# Editing a minibinder against a DUF6292 family protein

The target, a DUF6292 family protein from Amycolatopsis: MASSPFDAAAARGLRRYVRLVTAAVGPAVDTAAVHWDHPATACLVLTGRLRWFPGRDVALTWDGKHGWAMVLVTPATGALVALRYQGTDVLPVPQDVAAFSAGLFRDEFPGLPDPPPGRRAAHAREVARRLAAYAVPGRGRHLTGRGAAAPVHLYGVITSRRDPA

The starting binder, 78 residues long: MKITQKQIKERMKLALKLAKRFRKNNPDGKLTSEEKEIAREAYISIMKALKSLGPKDFPYYEELRKEAEKLYDEIFGD

Predicted starting complex, target first:
């Protein structure tokens, strides 16, 4: 499969976007994986289990057609069974993914029960363009200093009021 | 903390949705062995939650129990 500079920027963008989502979800993420080819996907394996499925590991998965989903992991087959989808936008802000995850762990049923409606080919190019906007510039990463700050306020979203038990 | 009646109903709705989706995605319209195991786990979790409500929820307990029996038949009644 041929690669282009646009595809390379989208691939870097996906890795950065997933890093931002991982930070927003926080210590609940055990491992994160990003695969750009065949098709582009991401998987955040989580440390906790849902009260409803205490015997199964869960993950947050992403693809450009369905966006984020909470899934059951089936270790024998590697199959992923989606329980809920975060929403209709495949690239929600990282804080919205974190809120979706947290709600499911509180046995609240956020998101959608069914995958979003079918997607067209033009959707795939639009998703890639949006991902490229997340890409870190050029060859060097600007880890500190006066470089552009990340536009997403990941840590501020995870603070919420304590609910009465 | 203690699960609510509303949360049990939401679990029942999701379990039914999963079973319907599994059947729709399978060529024969039936649950595979692994899908049956997942559905069974969901059902067991619902029944455990029902037991935790206790008799002081008596009118709602009977309604939920009838719903759970109907759910079992809809999931496994091939």
């Amino acid at each position: 499969m041929a690669s282009s500079p646009f595809d390379a920027a989208a691939a870097r963008g996906l890795r950065r976007y997933v890093r931002l989502v991982t930070a927003a979800v926080g210590p609940a993420v055990d491992t994160a994986a990003v695969h750009w080819d065949h098709p582009a996907t991401a998987c955040l394996v989580l440390t906790g289990r849902l009260r409803w499925f205490p015997g199964r590991d869960v993950a947050l998965t992403w693809d450009g057609k369905h966006g984020w989903a909470m899934v059951l992991v089936t270790p024998a087959t590697g199959a992923l069974v989606a329980l809920r989808y975060q929403g209709t936008d495949v690239l929600p802000v990282p804080q919205d993914v974190a809120a979706f995850s947290a709600g499911l762990f509180r046995d609240e049923f956020p998101g959608l029960p069914d995958p979003p409606p079918g997607r067209r080919a033009a959707h795939a190019r639009e998703v890639a363009r949006r991902l490229a906007a997340y890409a870190v510039p050029g060859r060097g990463r600007h880890l500190t200093g006066r470089g552009a700050a990340a536009p997403v306020h990941l840590y501020g979203v995870i603070t919420s009021r304590r609910d009465p038990a | 903390m203690k699960i609510t009646q509303k949360q049990i109903k939401e679990r029942m709705k999701l379990a039914l949705k999963l079973a319907k989706r599994f059947r729709k995605n399978n060529p024969d319209g039936k649950l595979t062995s692994e899908e049956k195991e997942i559905a069974r786990e969901a059902y067991i979790s619902i029944m455990k939650a029902l037991k935790s409500l206790g008799p002081k929820d008596f009118p709602y307990y009977e309604e939920l129990r009838k719903e759970a029996e109907k759910l079992y038949d809809e999931i496994f009644g091939d």

The target site combines hydrophobic loop residues (Trp52, Phe53, Phe109) and strand residues (Val81, Leu83) with the charged Arg56, Asp107 and Asp114. The binder meets it with helices 1 and 2.

All structures and binding effects here are computed, not measured. Each mutant is built on and compared with the reference, the best design so far.

## R11K/R21F

What do lysine and phenylalanine do in helix 1? They are predicted to impair binding. Binder Lys11 keeps arginine's contacts, but Phe21 trades a hydrogen bond to the target's Ala82 backbone for packing against Val81. The binder also shifts, obscuring the cause.

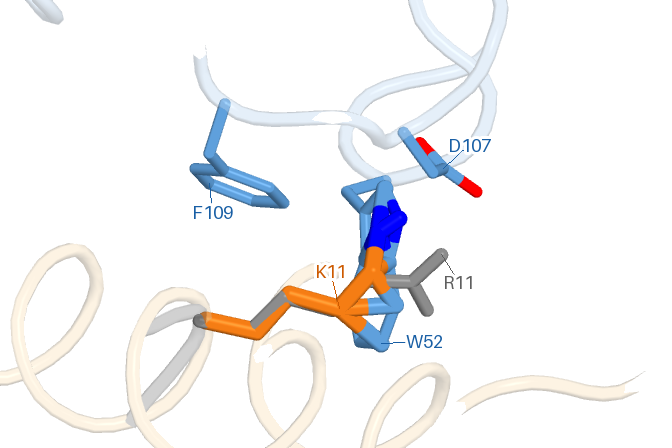
R11K near target Trp52, Asp107 and Phe109, with the old binder overlaid on the new pose (old side chain gray, new orange, target blue). Dashes in these pictures mark polar contacts in a single prediction; the text counts only contacts that most of the models share.

## E10I/I38A

Does editing each helix help? This mutant underperforms badly in silico and cannot be placed reliably. In the reference, binder Glu10 touches target Phe109, and Ile38 lies against target Phe53 and Arg56. Alanine may leave a gap there.

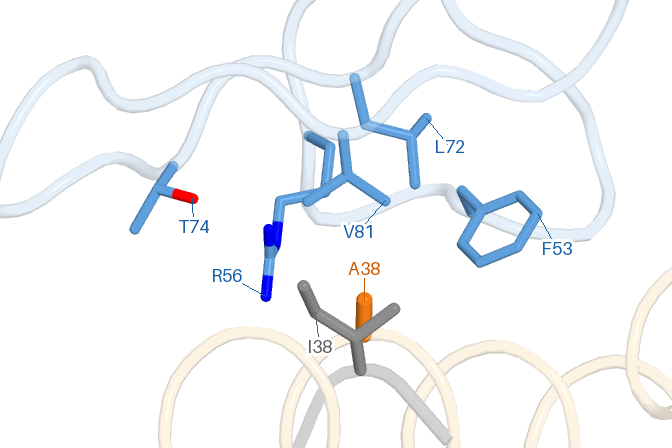
I38A near target Phe53, Arg56 and Val81.

## E41R/I46E

Can helix 2 take new charges? The pair is predicted to impair binding severely, leaving no dependable structure. Binder Glu41 normally pairs with target Arg56, which arginine would probably repel, while Glu46 would bring charge near target Trp52.

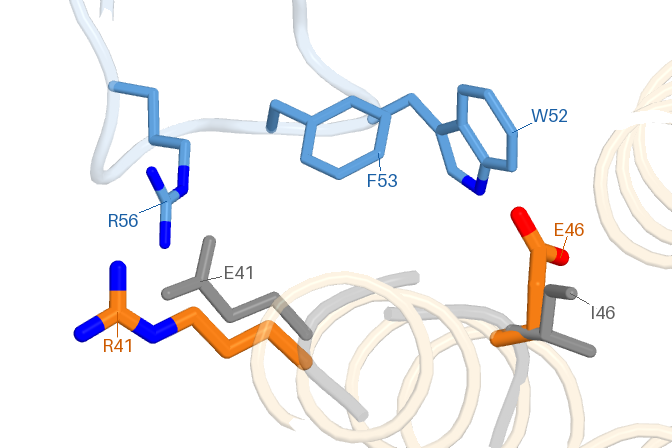
E41R/I46E overlaid on the reference pose, with target Trp52, Phe53 and Arg56.

## A15V/E41W

What about larger hydrophobic side chains? They underperform sharply in silico, with no trustworthy pose. Tryptophan cannot preserve binder Glu41's salt bridge, and valine may crowd the spot where binder Ala15 grazes target Trp52.

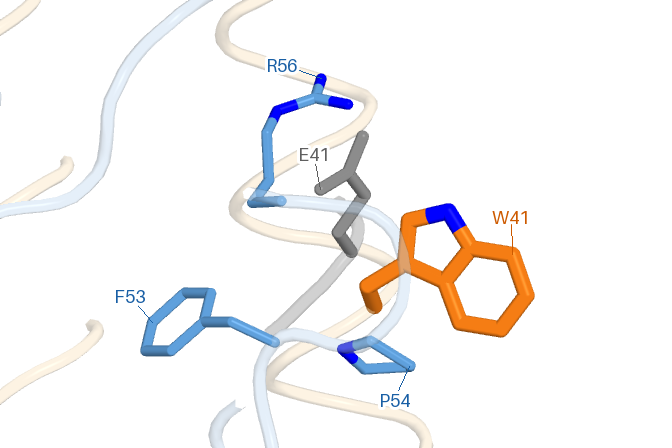
E41W beside target Phe53, Pro54 and Arg56.

## L18I/A42G

How do subtler edits fare? Predicted binding is essentially unchanged, so the reference stays. Binder Ile18 only brushes target Leu83, where leucine packs. Gly42 exchanges alanine's packing against target Trp52 and Phe53 for a backbone hydrogen bond to that tryptophan, possibly compensating.

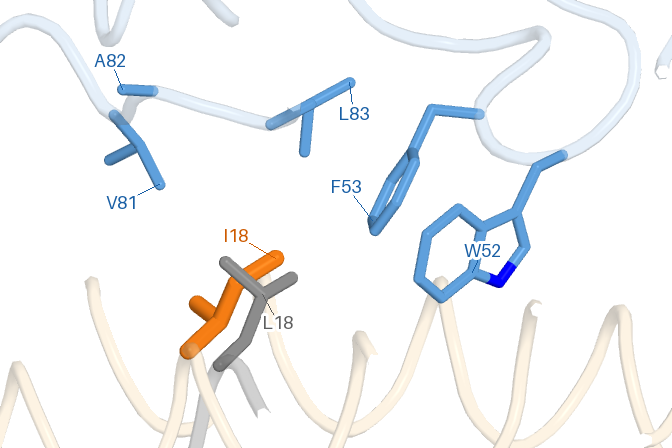
L18I near target Trp52, Val81 and Leu83.

## I38W/A42L

Does helix 2 benefit from more bulk? In silico, the mutant falls far below the reference and finds no convincing placement. Binder Ile38 and Ala42 already rest against target Phe53, so larger replacements may not fit.

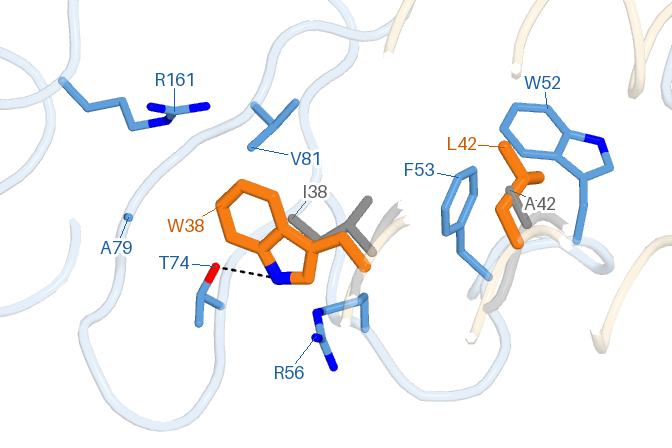
I38W/A42L near target Trp52, Phe53 and Arg56.

## L18E/E34D

What follows from these acidic replacements? They are predicted to impair binding greatly, and the pose becomes uncertain. Replacing binder Leu18 would put charge against hydrophobic target Leu83, a likely penalty. Shortening binder Glu34 may also cost its contact with target Thr74.

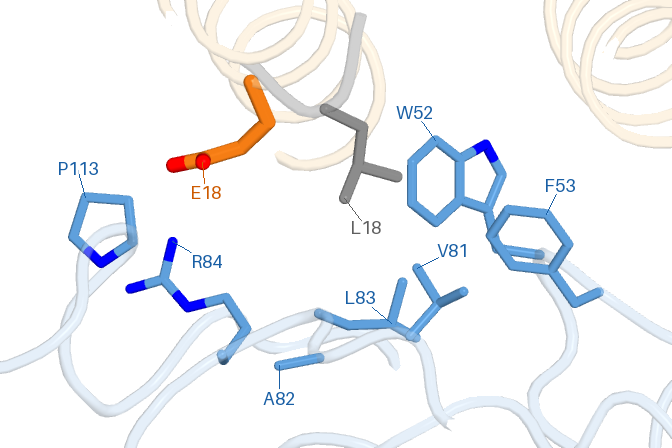
L18E overlaid on the reference pose, near target Phe53, Val81 and Leu83.

## M1S/K17R

What happens when the N-terminus and helix 1 change together? This mutant outperforms the start in silico and becomes the reference. Binder Ser1, like methionine, hardly reaches target Arg51. Arg17 still meets target Pro113 but loses lysine's salt bridge to target Asp114. These contacts do not explain the gain.

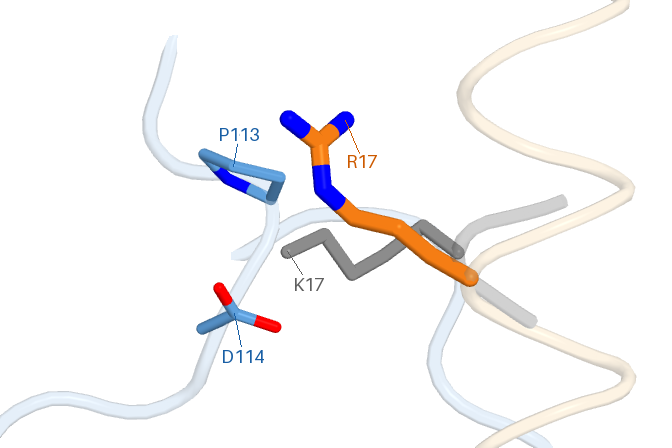
K17R beside target Pro113 and Asp114.

## K6R/Q7A

Do these neighboring helix 1 edits matter? Predicted binding holds about level, and neither is kept. Binder Arg6 gains a hydrogen bond to the target's Glu108 backbone. Ala7 gives up glutamine's bond to the target's Asp107 backbone and touches Phe109 instead. The changes may cancel.

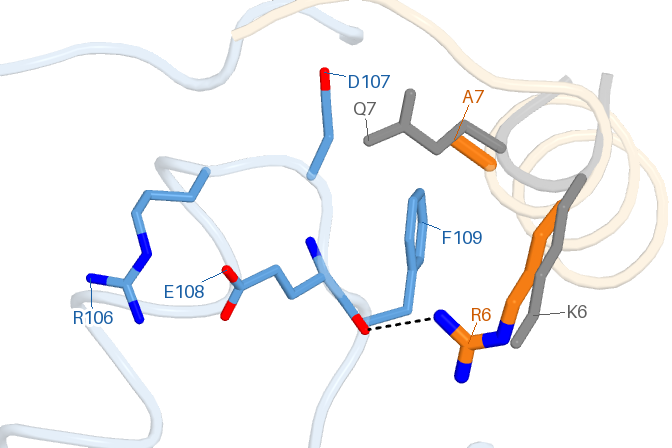
K6R/Q7A near target Asp107, Glu108 and Phe109.

## A15E/L18V

How does helix 1 respond to glutamate and valine? The mutant underperforms heavily in silico, without a reliable complex. Binder Glu15 would introduce charge beside target Trp52, and Val18 may be too short to maintain leucine's packing, now against target Val81.

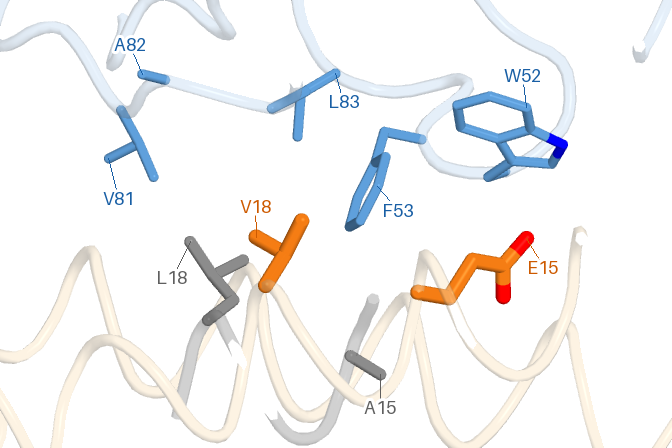
A15E/L18V near target Trp52, Val81 and Leu83.

## E41M/A42V

Would a more hydrophobic helix 2 help? These edits are predicted to impair binding strongly. Binder Met41 still touches target Phe53 and Arg56 but cannot form glutamate's salt bridge. Val42 retains target Phe53 while losing Trp52. Packing apparently fails to offset these losses.

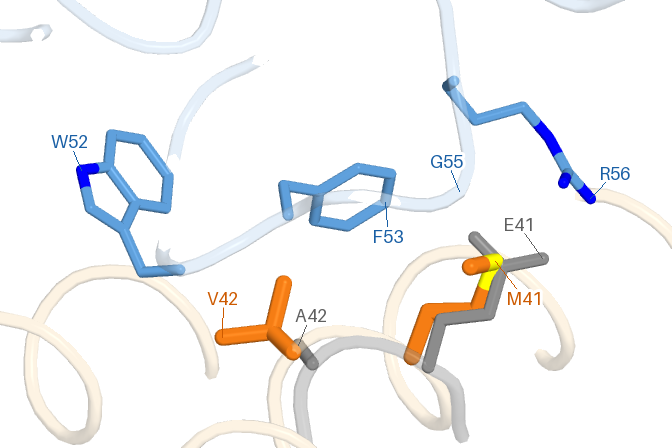
E41M/A42V beside target Trp52, Phe53, Gly55 and Arg56.

## F22H/I38V

What about a more polar ring and a shorter branch? Together they underperform by a wide margin in silico. Binder His22 only skims target Val81, where phenylalanine packs. Val38 keeps target Phe53 but exchanges Arg56 for Val81. Poorer hydrophobic coverage is a plausible cause.

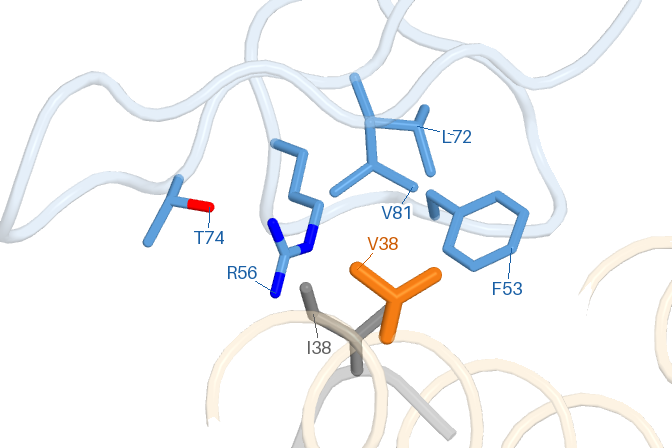
I38V near target Phe53, Arg56 and Val81.

## E10Y/R11N

Can neutral residues replace this charged pair in helix 1? The swap is predicted to impair binding. Both binder positions keep their packing partners, but Asn11 lacks arginine's salt bridge to target Asp107. Contacts also rearrange elsewhere, so the cause is unclear.

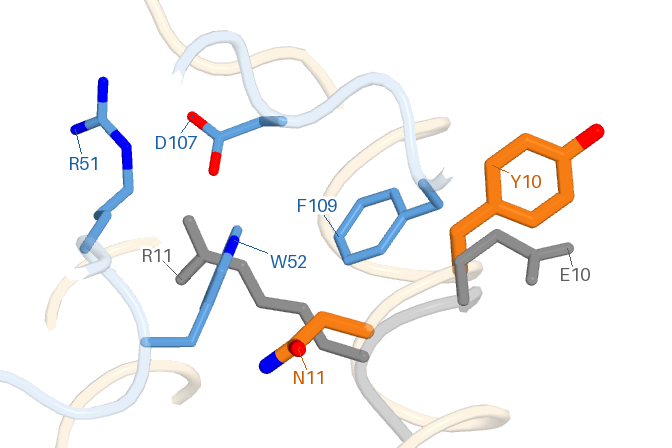
E10Y/R11N near target Trp52, Asp107 and Phe109.

## Q7A/R11A

What do two alanines do in helix 1? They are predicted to improve binding greatly, and this mutant becomes the reference. Both binder positions lose their polar bonds to target Asp107, while Ala11 still meets target Trp52. Binder Ile3 now settles against target Arg51, Trp52 and Asp107.

Smaller side chains may permit a closer fit, which would explain why losing the salt bridge is tolerated here but accompanies a decline in E10Y/R11N. Neither alanine is tested alone, so the credit belongs to the pair.

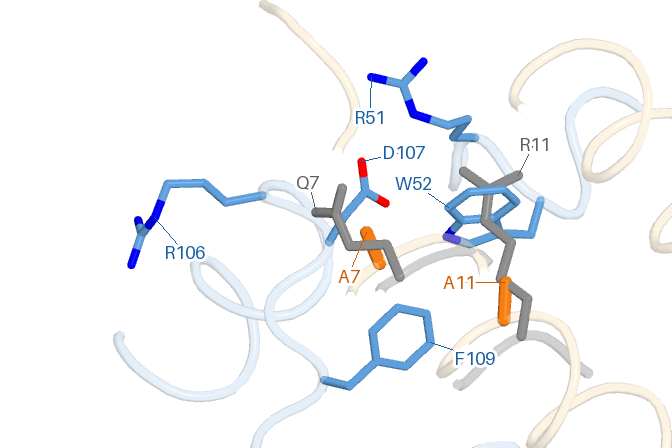
Q7A/R11A near target Arg51, Trp52, Asp107 and Phe109.

## E10I/E41P

How do isoleucine and proline fare in place of glutamates? In silico, they underperform drastically. Binder Ile10 maintains contact with target Phe109. Pro41, however, loses glutamate's packing, its hydrogen bond to the target's Gly55 backbone and its salt bridge to Arg56. Proline may also distort helix 2.

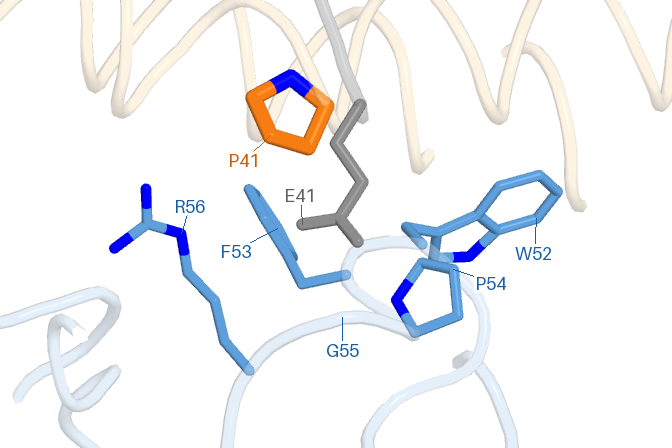
E41P near target Trp52, Phe53, Gly55 and Arg56.

## M1S/Q7A/R11A/K17R

The best design carries these four edits and far outperforms the start in silico: SKITQKAIKEAMKLALRLAKRFRKNNPDGKLTSEEKEIAREAYISIMKALKSLGPKDFPYYEELRKEAEKLYDEIFGD

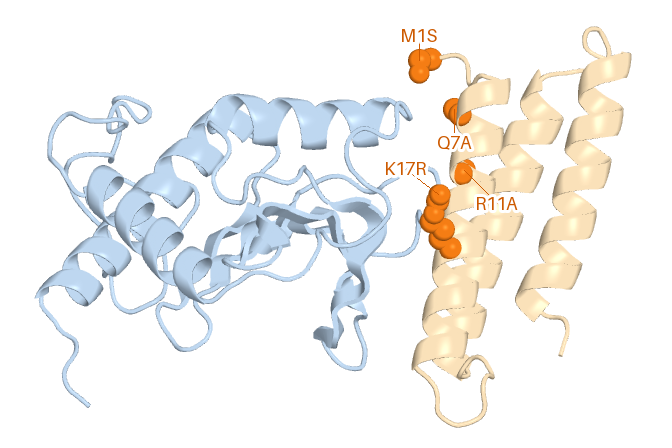
The final complex, with the target pale blue, the binder pale orange and side chains differing from the start as orange spheres.

## What this target wants

The predictions favor a closely fitted hydrophobic face. Binder Leu14, Leu18, Phe22 and Ile38 cover target Phe53, Val81 and Leu83, while binder Ile3, Ala11, Ile46 and Ala49 surround target Trp52. Small residues suit binder positions 7 and 11 together, and also position 42. Ser1 with Arg17 is favored for unclear reasons.

Among polar contacts, the predictions favor keeping binder Glu41 opposite target Arg56, supported by binder Glu34 and Glu37, and keeping binder Arg21 bonded to the target backbone. A salt bridge to target Asp107 appears dispensable.

They disfavor replacing binder Glu41, adding charge at 15, 18 or 46, enlarging 42, resizing 38 or making 22 more polar. Each warning rests on paired edits, so the share of any single position remains uncertain.